Client: The target is a bacterial DUF4258 domain-containing protein: MSRPDRMISSEEIEAVIWNGEVIEDYPEDRRGNSCLIWGVGEGNRVLHVVCAPKVDYLAIITAYLPDPEAWSEDFKRRKP

The starting antibody Fv, numbered sequentially along each chain, is: VH: QVQLQESGPGLVKPSETLSLTCTVSGFPVNRGSNHWVRQAPGKGLEWLGVIQVFGMPPYNTPFTSRLTISVDTSKNQFSLKLSSVTAADTAVYYCARNGEAALAHWGQGTLVTVSS VL: EIVLTQSPDFQSVTPKEKVTITCRASQSVTTFFHWYQQKPDQSPKLLIKHATTLVSGIPSRFSGSGSGTDFTLTINSLEAEDAATYYCQQIRRLPRTFGQGTKLEIK

Co-folded model of the target and the binder:
């Protein structure tokens, strides 16, 4: 059950971008090619950030706390 | 297994540009953030800068305006240029990469001496 | 810039003893904080990530605690191979900064 303090700050998203790793590619997305970045936010919580690389910047599409029923224990691989 | 190896000249004259390359194996250079860290002899670690995923323009480090970090995806390498060097820039230079958001992968380090 | 101040700078230690090293941040870094070990003539090695999480392959005698501004690295039963310099690092704000280091030597 999510608590109100589980909202994702811009500072956490930035930390994921700067310190995280790309774990999935989404070719032929409507917004162009995009990817999923895995990283760690405040309180050791795992975040997923979907972004699209552009010429000079990374466009942030969405950010979320990954569902533990959909992802492996480290949140890097999808469950079958 | 991710491995990193620094290469470049070990001696650089004052006022010239220090140039180093880090060769990455075991992981695509553009799929994580790439860092440079240095350590003056007998001193502590100093973070120099980072270049983001996909070789996005480096975040400008408040450390110095002398610093440029770049990536070459075709060679799986990233590079450091530090201009206008002085003796204070003599150090062991490390390249490093994130693993689980911390610097989990380090090169062996290369000493660069700034001397006439 | 966030300054990290380690204590002590140097400690002479006896095997089997418990050792603690502290690191204080000039402003909160929450849990965006790591510990590294560096043995002479070697590259730094990540020990503890995100303040408290032991990295795979690191002996369980190492532990980390703290959040915000005050952090502690603990070695519960020191081994001879633990003689090294230890660095804390914050990644909450750019530039990322290291503490000045804590050198442990065997008595």
């Amino acid at each position: 059950m999510s608590r109100p303090d589980r909202m994702i700050s811009s500072e956490e998203i930035e930390a994921v971008i700067w310190n995280g790793e790309v774990i999935e590619d989404y070719p032929e997305d409507r917004r162009g090619n995009s990817c999923l970045i895995w990283g760690v936010g405040e309180g050791n919580r795992v975040l997923h950030v979907v972004c699209a690389p552009k010429v000079d910047y990374l466009a942030i599409i969405t950010a979320y706390l990954p569902d533990p029923e959909a992802w492996s224990e480290d949140f890097k691989r999808r469950k079958p | 297994q991710v491995q990193l190896q620094e290469s470049g000249p070990g001696l650089v004259k004052p006022s010239e540009t220090l140039s180093l390359t880090c060769t990455v194996s075991g992981f695509p250079v553009n799929r994580g953030s790439n860092h440079w860290v240095r350590q003056a002899p007998g001193k502590g670690l100093e973070w120099l800068g980072v270049i983001q995923v996909f070789g996005m323009p480096p975040y400008n480090t408040p450390f110095t305006s002398r610093l440029t970090i770049s990536v070459d995806t075709s060679k799986n390498q990233f590079s450091l240029k530090l201009s206008s060097v002085t003796a204070a820039d003599t150090a062991v230079y490390y390249c490093a990469r994130n693993g689980e958001a911390a610097l989990a992968h380090w090169g062996q380090g290369t000493l660069v001496t700034v001397s006439s | 810039e966030i300054v990290l101040t380690q204590s002590p700078d140097f400690q002479s230690v006896t095997p089997k003893e418990k050792v603690t090293i502290t690191c204080r941040a000039s402003q909160s870094v929450t849990t965006f904080f790591h510990w590294y070990q560096q043995k002479p003539d070697q590259s730094p090695k990540l020990l503890i990530k995100h303040a408290t999480t032991l990295v795979s392959g690191i002996p369980s005698r190492f532990s980390g605690s703290g959040s915000g501004t005050d952090f502690t690295l603990t070695i519960n039963s020191l081994e001879a191979e633990d003689a090294a310099t230890y660095y804390c690092q914050q990644i909450r704000r750019l530039p990322r900064t290291f503490g000045q280091g804590t050198k442990l030597e065997i008595k």

Consultant: Every structure and binding effect discussed here is computed, not measured.

Client: What do VH R31I and VH Y59M do?

Consultant: That design comes out far behind in the prediction. In the parent, VH R31 pairs backbones with target V22 and forms a salt bridge with D25, while VH Y59 rests on target W18. The variant has no reliable pose, so its contacts are unknown.

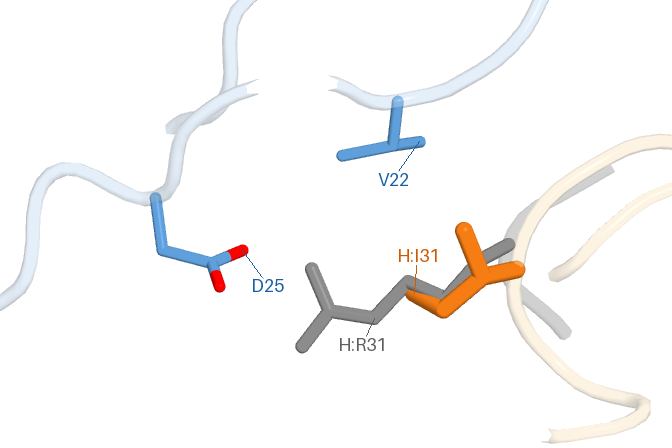
VH R31I overlaid on the parent's pose near target V22 and D25, with the old side chain gray, the new orange and the target blue. In every panel, a dashed line is a polar contact in that particular model; the text follows the consensus of the predictions, so the two can differ.

Client: And VH Q52L with VL T31Q?

Consultant: They come out level. Leucine still lies against target W18. VL 31 loses its hydrogen bond to target G43, while VL R93 gains a salt bridge to target E11.

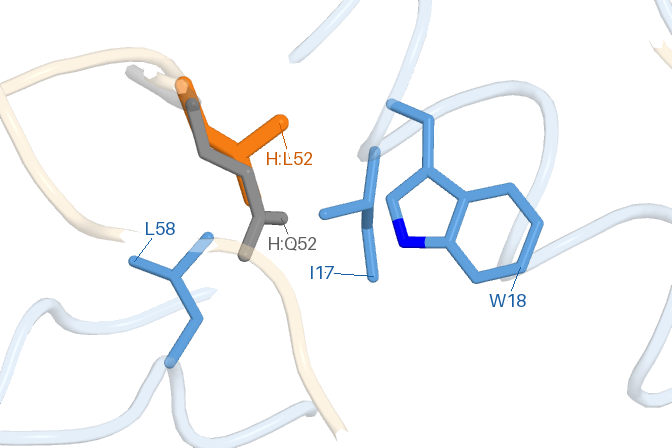
VH Q52L beside target I17, W18 and L58.

Client: How about VH S33T and VH E100D?

Consultant: This design comes out ahead and becomes the parent. Threonine trades a hydrogen bond to the target's W18 backbone for packing against W18 and N19. The shorter acid stays on target W38 and adds a salt bridge to K76. Either mutation could be responsible.

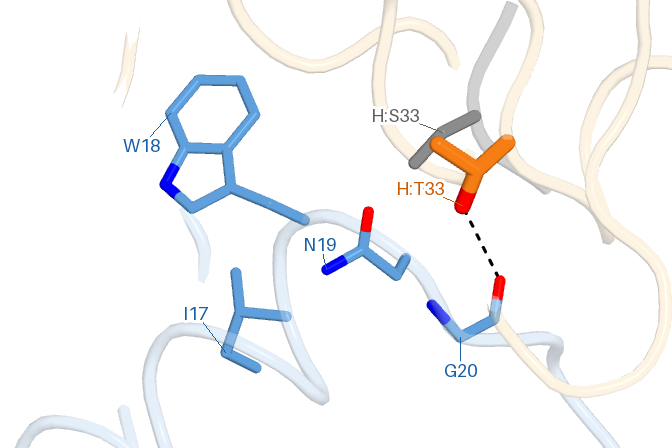
VH S33T beside target W18 and N19.

Client: VH Q52N with VL F32Y?

Consultant: The prediction is about even, so the parent stays. Asparagine and tyrosine add hydrogen bonds to the target backbone at I17 and E42, but VH T33 and V50 slip off target W18, perhaps cancelling the benefit.

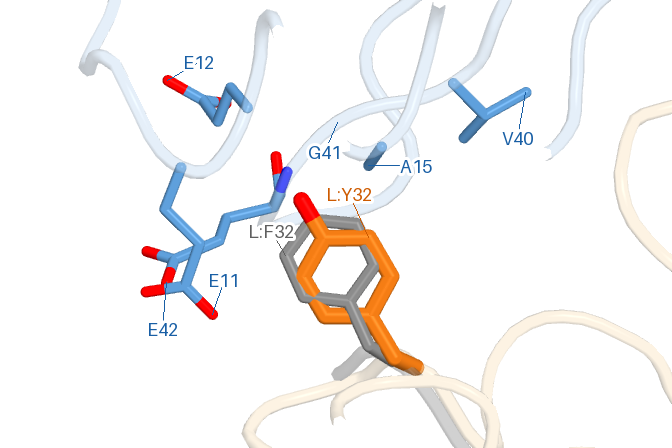
VL F32Y beside target A15, G41 and E42.

Client: What about VH A101F and VL F32N?

Consultant: They come out far behind. VH 101 spreads from target V40 onto A15, V16, N19 and G39, while VL 32 loses its hold on target A15, G41 and E42. The new ring apparently cannot replace the lost one, or may itself crowd the site.

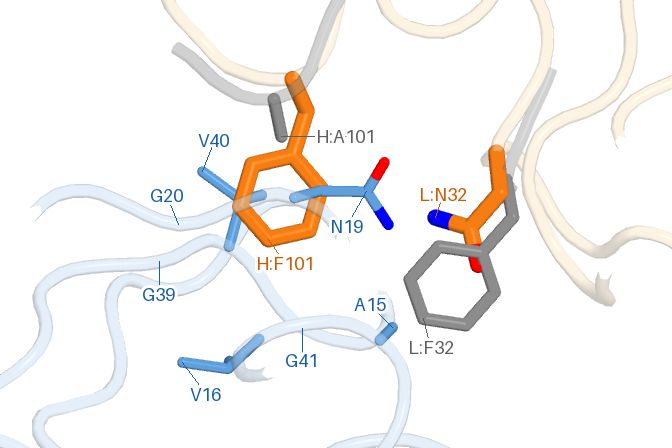
VH A101F and VL F32N around target A15, N19 and V40.

Client: VH G32D and VH D100K?

Consultant: The prediction puts them behind. Aspartate brings a negative charge close to target E21, which glycine only grazes, and lysine forfeits the salt bridge to target K76. Both charges look mismatched.

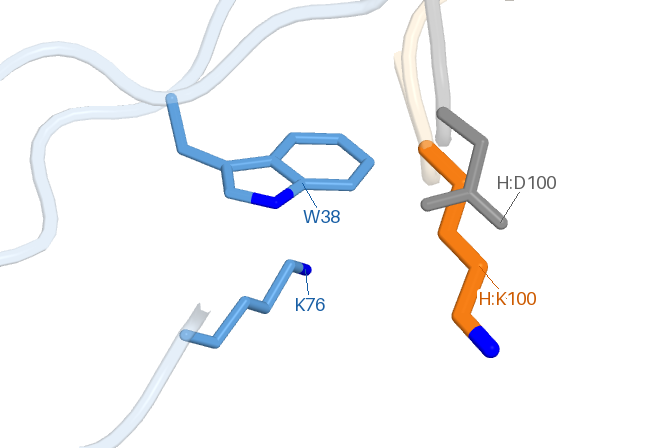
VH D100K beside target W38 and K76.

Client: How does VH P58A fare with VL F32Y?

Consultant: It comes out ahead, and both carry forward. Alanine settles against target W18, which proline hardly reaches. Tyrosine keeps the ring's packing and hydrogen-bonds to the target's E42 backbone. VH F54 also shifts from target V22 onto I37, C51 and L58. Neither mutation is isolated.

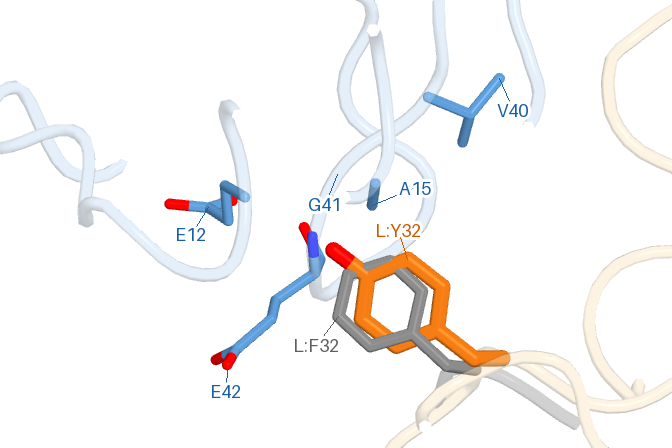
VL F32Y beside target A15, G41 and E42.

Client: VH F54L with VL T30K?

Consultant: They finish level with the parent. Leucine keeps target C51 and L58 but gives up C35, I37 and P53. Lysine adds salt bridges to target E11 and E42, possibly compensating.

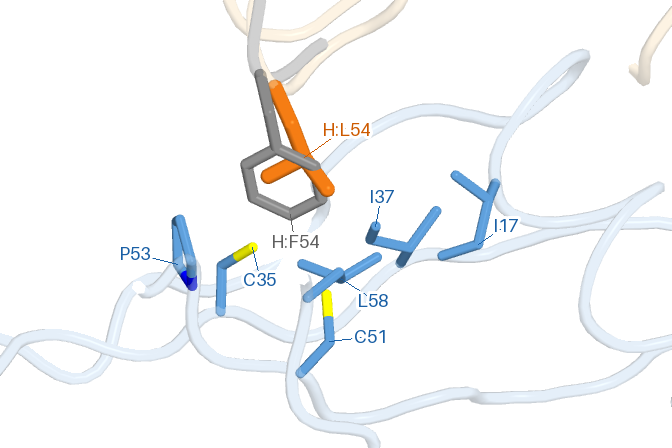
VH F54L among target C35, I37, C51 and L58.

Client: And VH T33L with VH Q52Y?

Consultant: This design lands far behind. Leucine still meets target N19, adding G20, and tyrosine still meets W18. However, VH V50, VH F54 and VL T30 each lose a contact, suggesting that the extra bulk disturbs the fit.

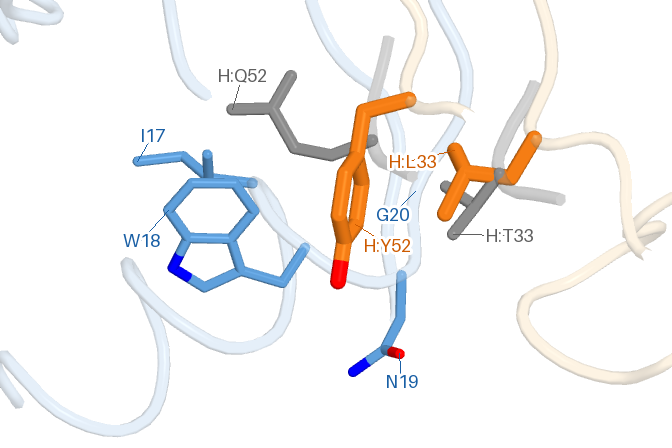
VH T33L and Q52Y along target I17 to G20.

Client: VH V53T and VH P57T?

Consultant: The prediction hardly moves. VH T53, shaped much like valine, still sits against target V22, and VH 57 remains at the fringe of target W18.

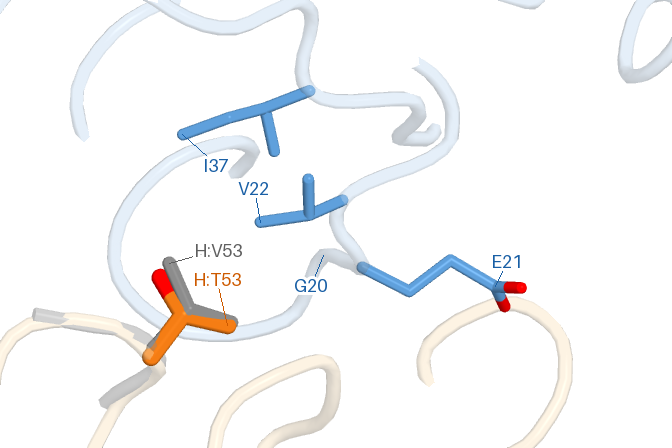
VH V53T beside target E21 and V22.

Client: What of VH Q52F with VL L94I?

Consultant: They come out behind. Both positions touch target W18 before and after, so the contacts leave the drop unexplained.

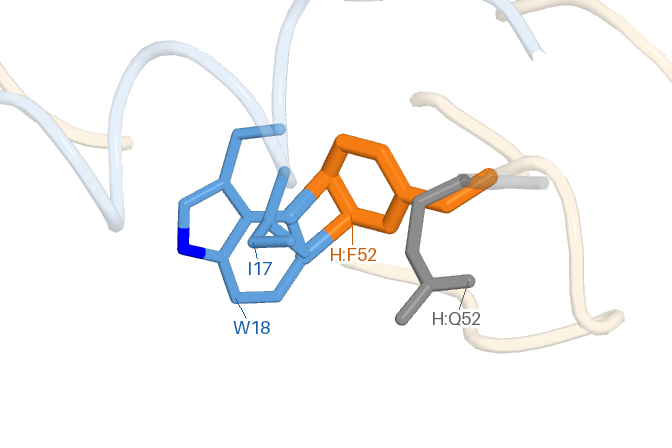
VH Q52F beside target I17 and W18.

Client: VL H50L and VL R96Q?

Consultant: It is roughly a tie. Leucine preserves histidine's contacts with target V40 and N44, and glutamine hydrogen-bonds to target N19 as arginine does, so that bond seems not to need a charge.

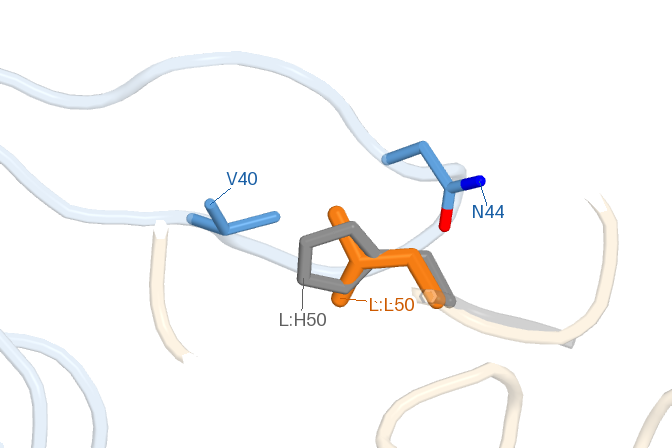
VL H50L beside target V40 and N44.

Client: How about VH Q52N with VL R96E?

Consultant: This pair comes out ahead in the prediction, giving a new parent. Asparagine keeps target W18 and hydrogen-bonds to the I17 backbone, and VH F54 also reaches target I17. Glutamate loses arginine's bond to target N19. Since VH Q52N ties in its earlier pairing, it cannot take sole credit.

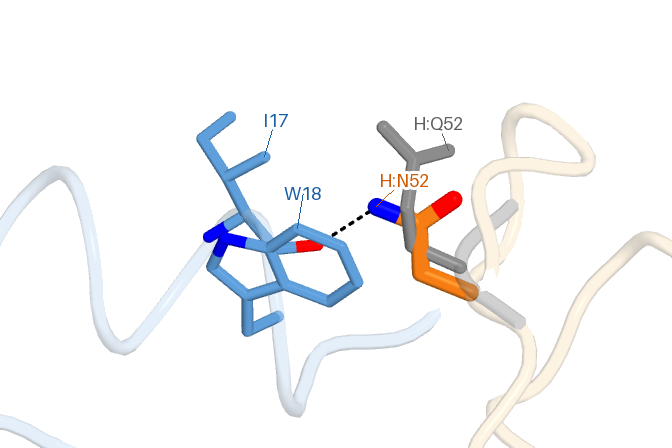
VH Q52N beside target I17 and W18.

Client: VH F54Y and VH A101N?

Consultant: They fall behind. Tyrosine hydrogen-bonds to the target's C51 backbone but loses I17, and asparagine adds backbone bonds at target N19 and V40. VL R92 and R93 lose their salt bridges to target E11. Burying polar groups may cost more than the new bonds return.

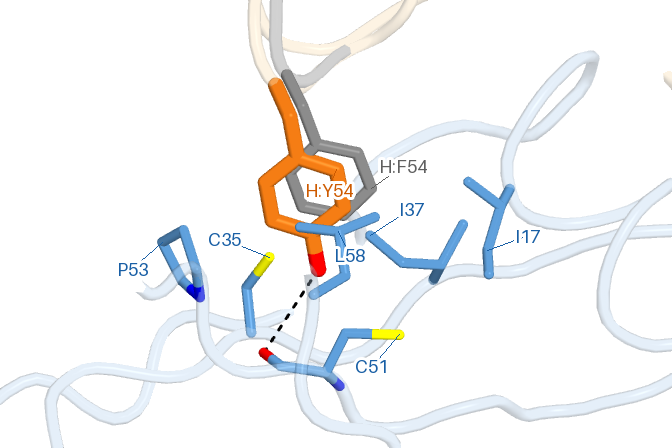
VH F54Y among target I17, C35, C51 and L58.

Client: And VH R31Y with VL T53I?

Consultant: They come out even. Tyrosine retains the backbone pairing with target V22 and replaces the D25 salt bridge with a hydrogen bond. Isoleucine leans on target N44 where threonine hydrogen-bonds.

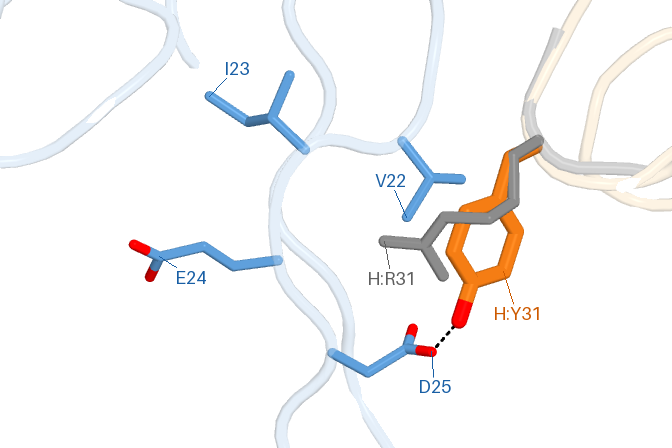
VH R31Y beside target V22 and D25.

Client: VH M56W with VL T53L?

Consultant: The design draws level with the parent. Tryptophan keeps target W18 and adds L58, while leucine exchanges the hydrogen bond to target N44 for packing.

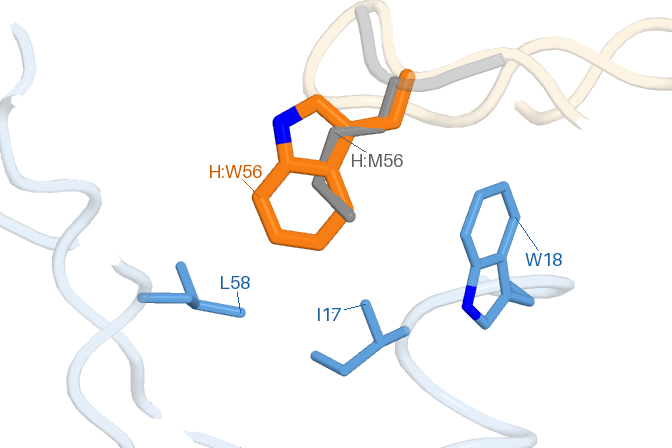
VH M56W beside target W18 and L58.

Client: What do VH N52D and VL Y32F do?

Consultant: They come out behind. Aspartate stays on target W18 but loses the I17 backbone bond, plausibly because it lacks asparagine's amide donor. Phenylalanine keeps tyrosine's packing and adds target E12, which points to VH 52 without proving it.

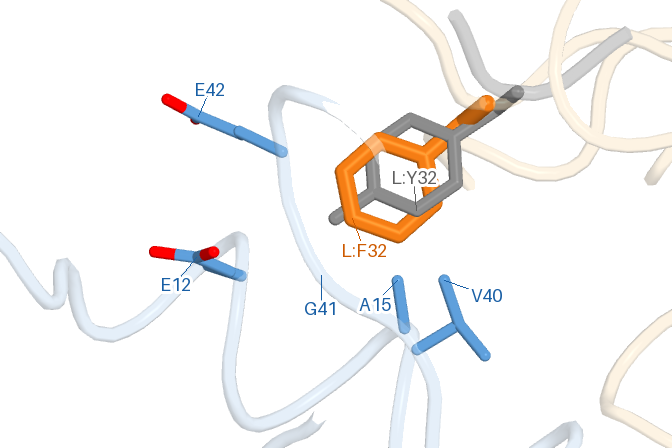
VL Y32F beside target E12, A15 and E42.

Client: VH F54L with VH P57T?

Consultant: The prediction is essentially unchanged. Leucine holds target I37, C51 and L58 but releases I17, C35 and P53, and threonine only skims W18. VH V53 and M56 pick up target I37 and I17, perhaps filling in.

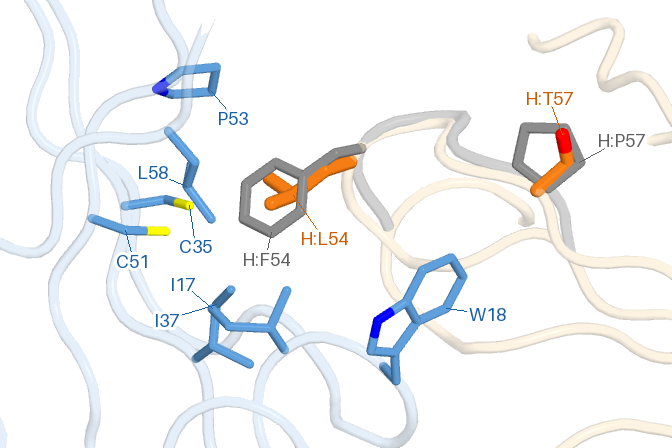
VH F54L and P57T near target W18, I37, C51 and L58.

Client: Which design is best overall?

Consultant: The one carrying VH S33T, Q52N, P58A and E100D with VL F32Y and R96E. It comes out far ahead of the start in predicted binding, with a confidently modelled interface: VH: QVQLQESGPGLVKPSETLSLTCTVSGFPVNRGTNHWVRQAPGKGLEWLGVINVFGMPAYNTPFTSRLTISVDTSKNQFSLKLSSVTAADTAVYYCARNGDAALAHWGQGTLVTVSS VL: EIVLTQSPDFQSVTPKEKVTITCRASQSVTTYFHWYQQKPDQSPKLLIKHATTLVSGIPSRFSGSGSGTDFTLTINSLEAEDAATYYCQQIRRLPETFGQGTKLEIK

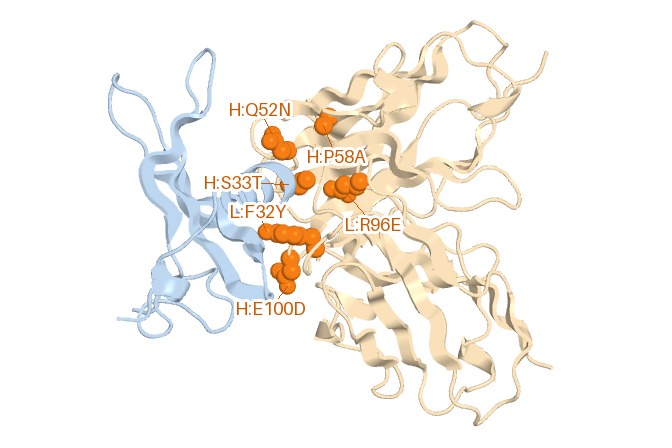
The final complex, target pale blue and binder pale orange, with side chains that differ from the start as orange spheres.

Client: What does this target want from a binder?

Consultant: The predictions favor surrounding target W18 with VH V50, N52, M56 and A58 and VL L94, with the small amide at VH 52 also bonding to the target's I17 backbone. They favor a hydrophobe at VH 54, phenylalanine or leucine, against target I37, C51 and L58, and an aromatic ring at VL 32 over target A15, G41 and E42.

Charges do best when complementary: VH D100 near target K76, and VL R92 and R93 near target E11. At VH 31, arginine or tyrosine keeps both the backbone pairing with target V22 and a polar link to D25.

Because the mutations come in pairs, the cautions are inferences. The predictions favor keeping VH 33 and 101 small, and avoiding aromatics or aspartate at VH 52, an acid at VH 32 and lysine at VH 100.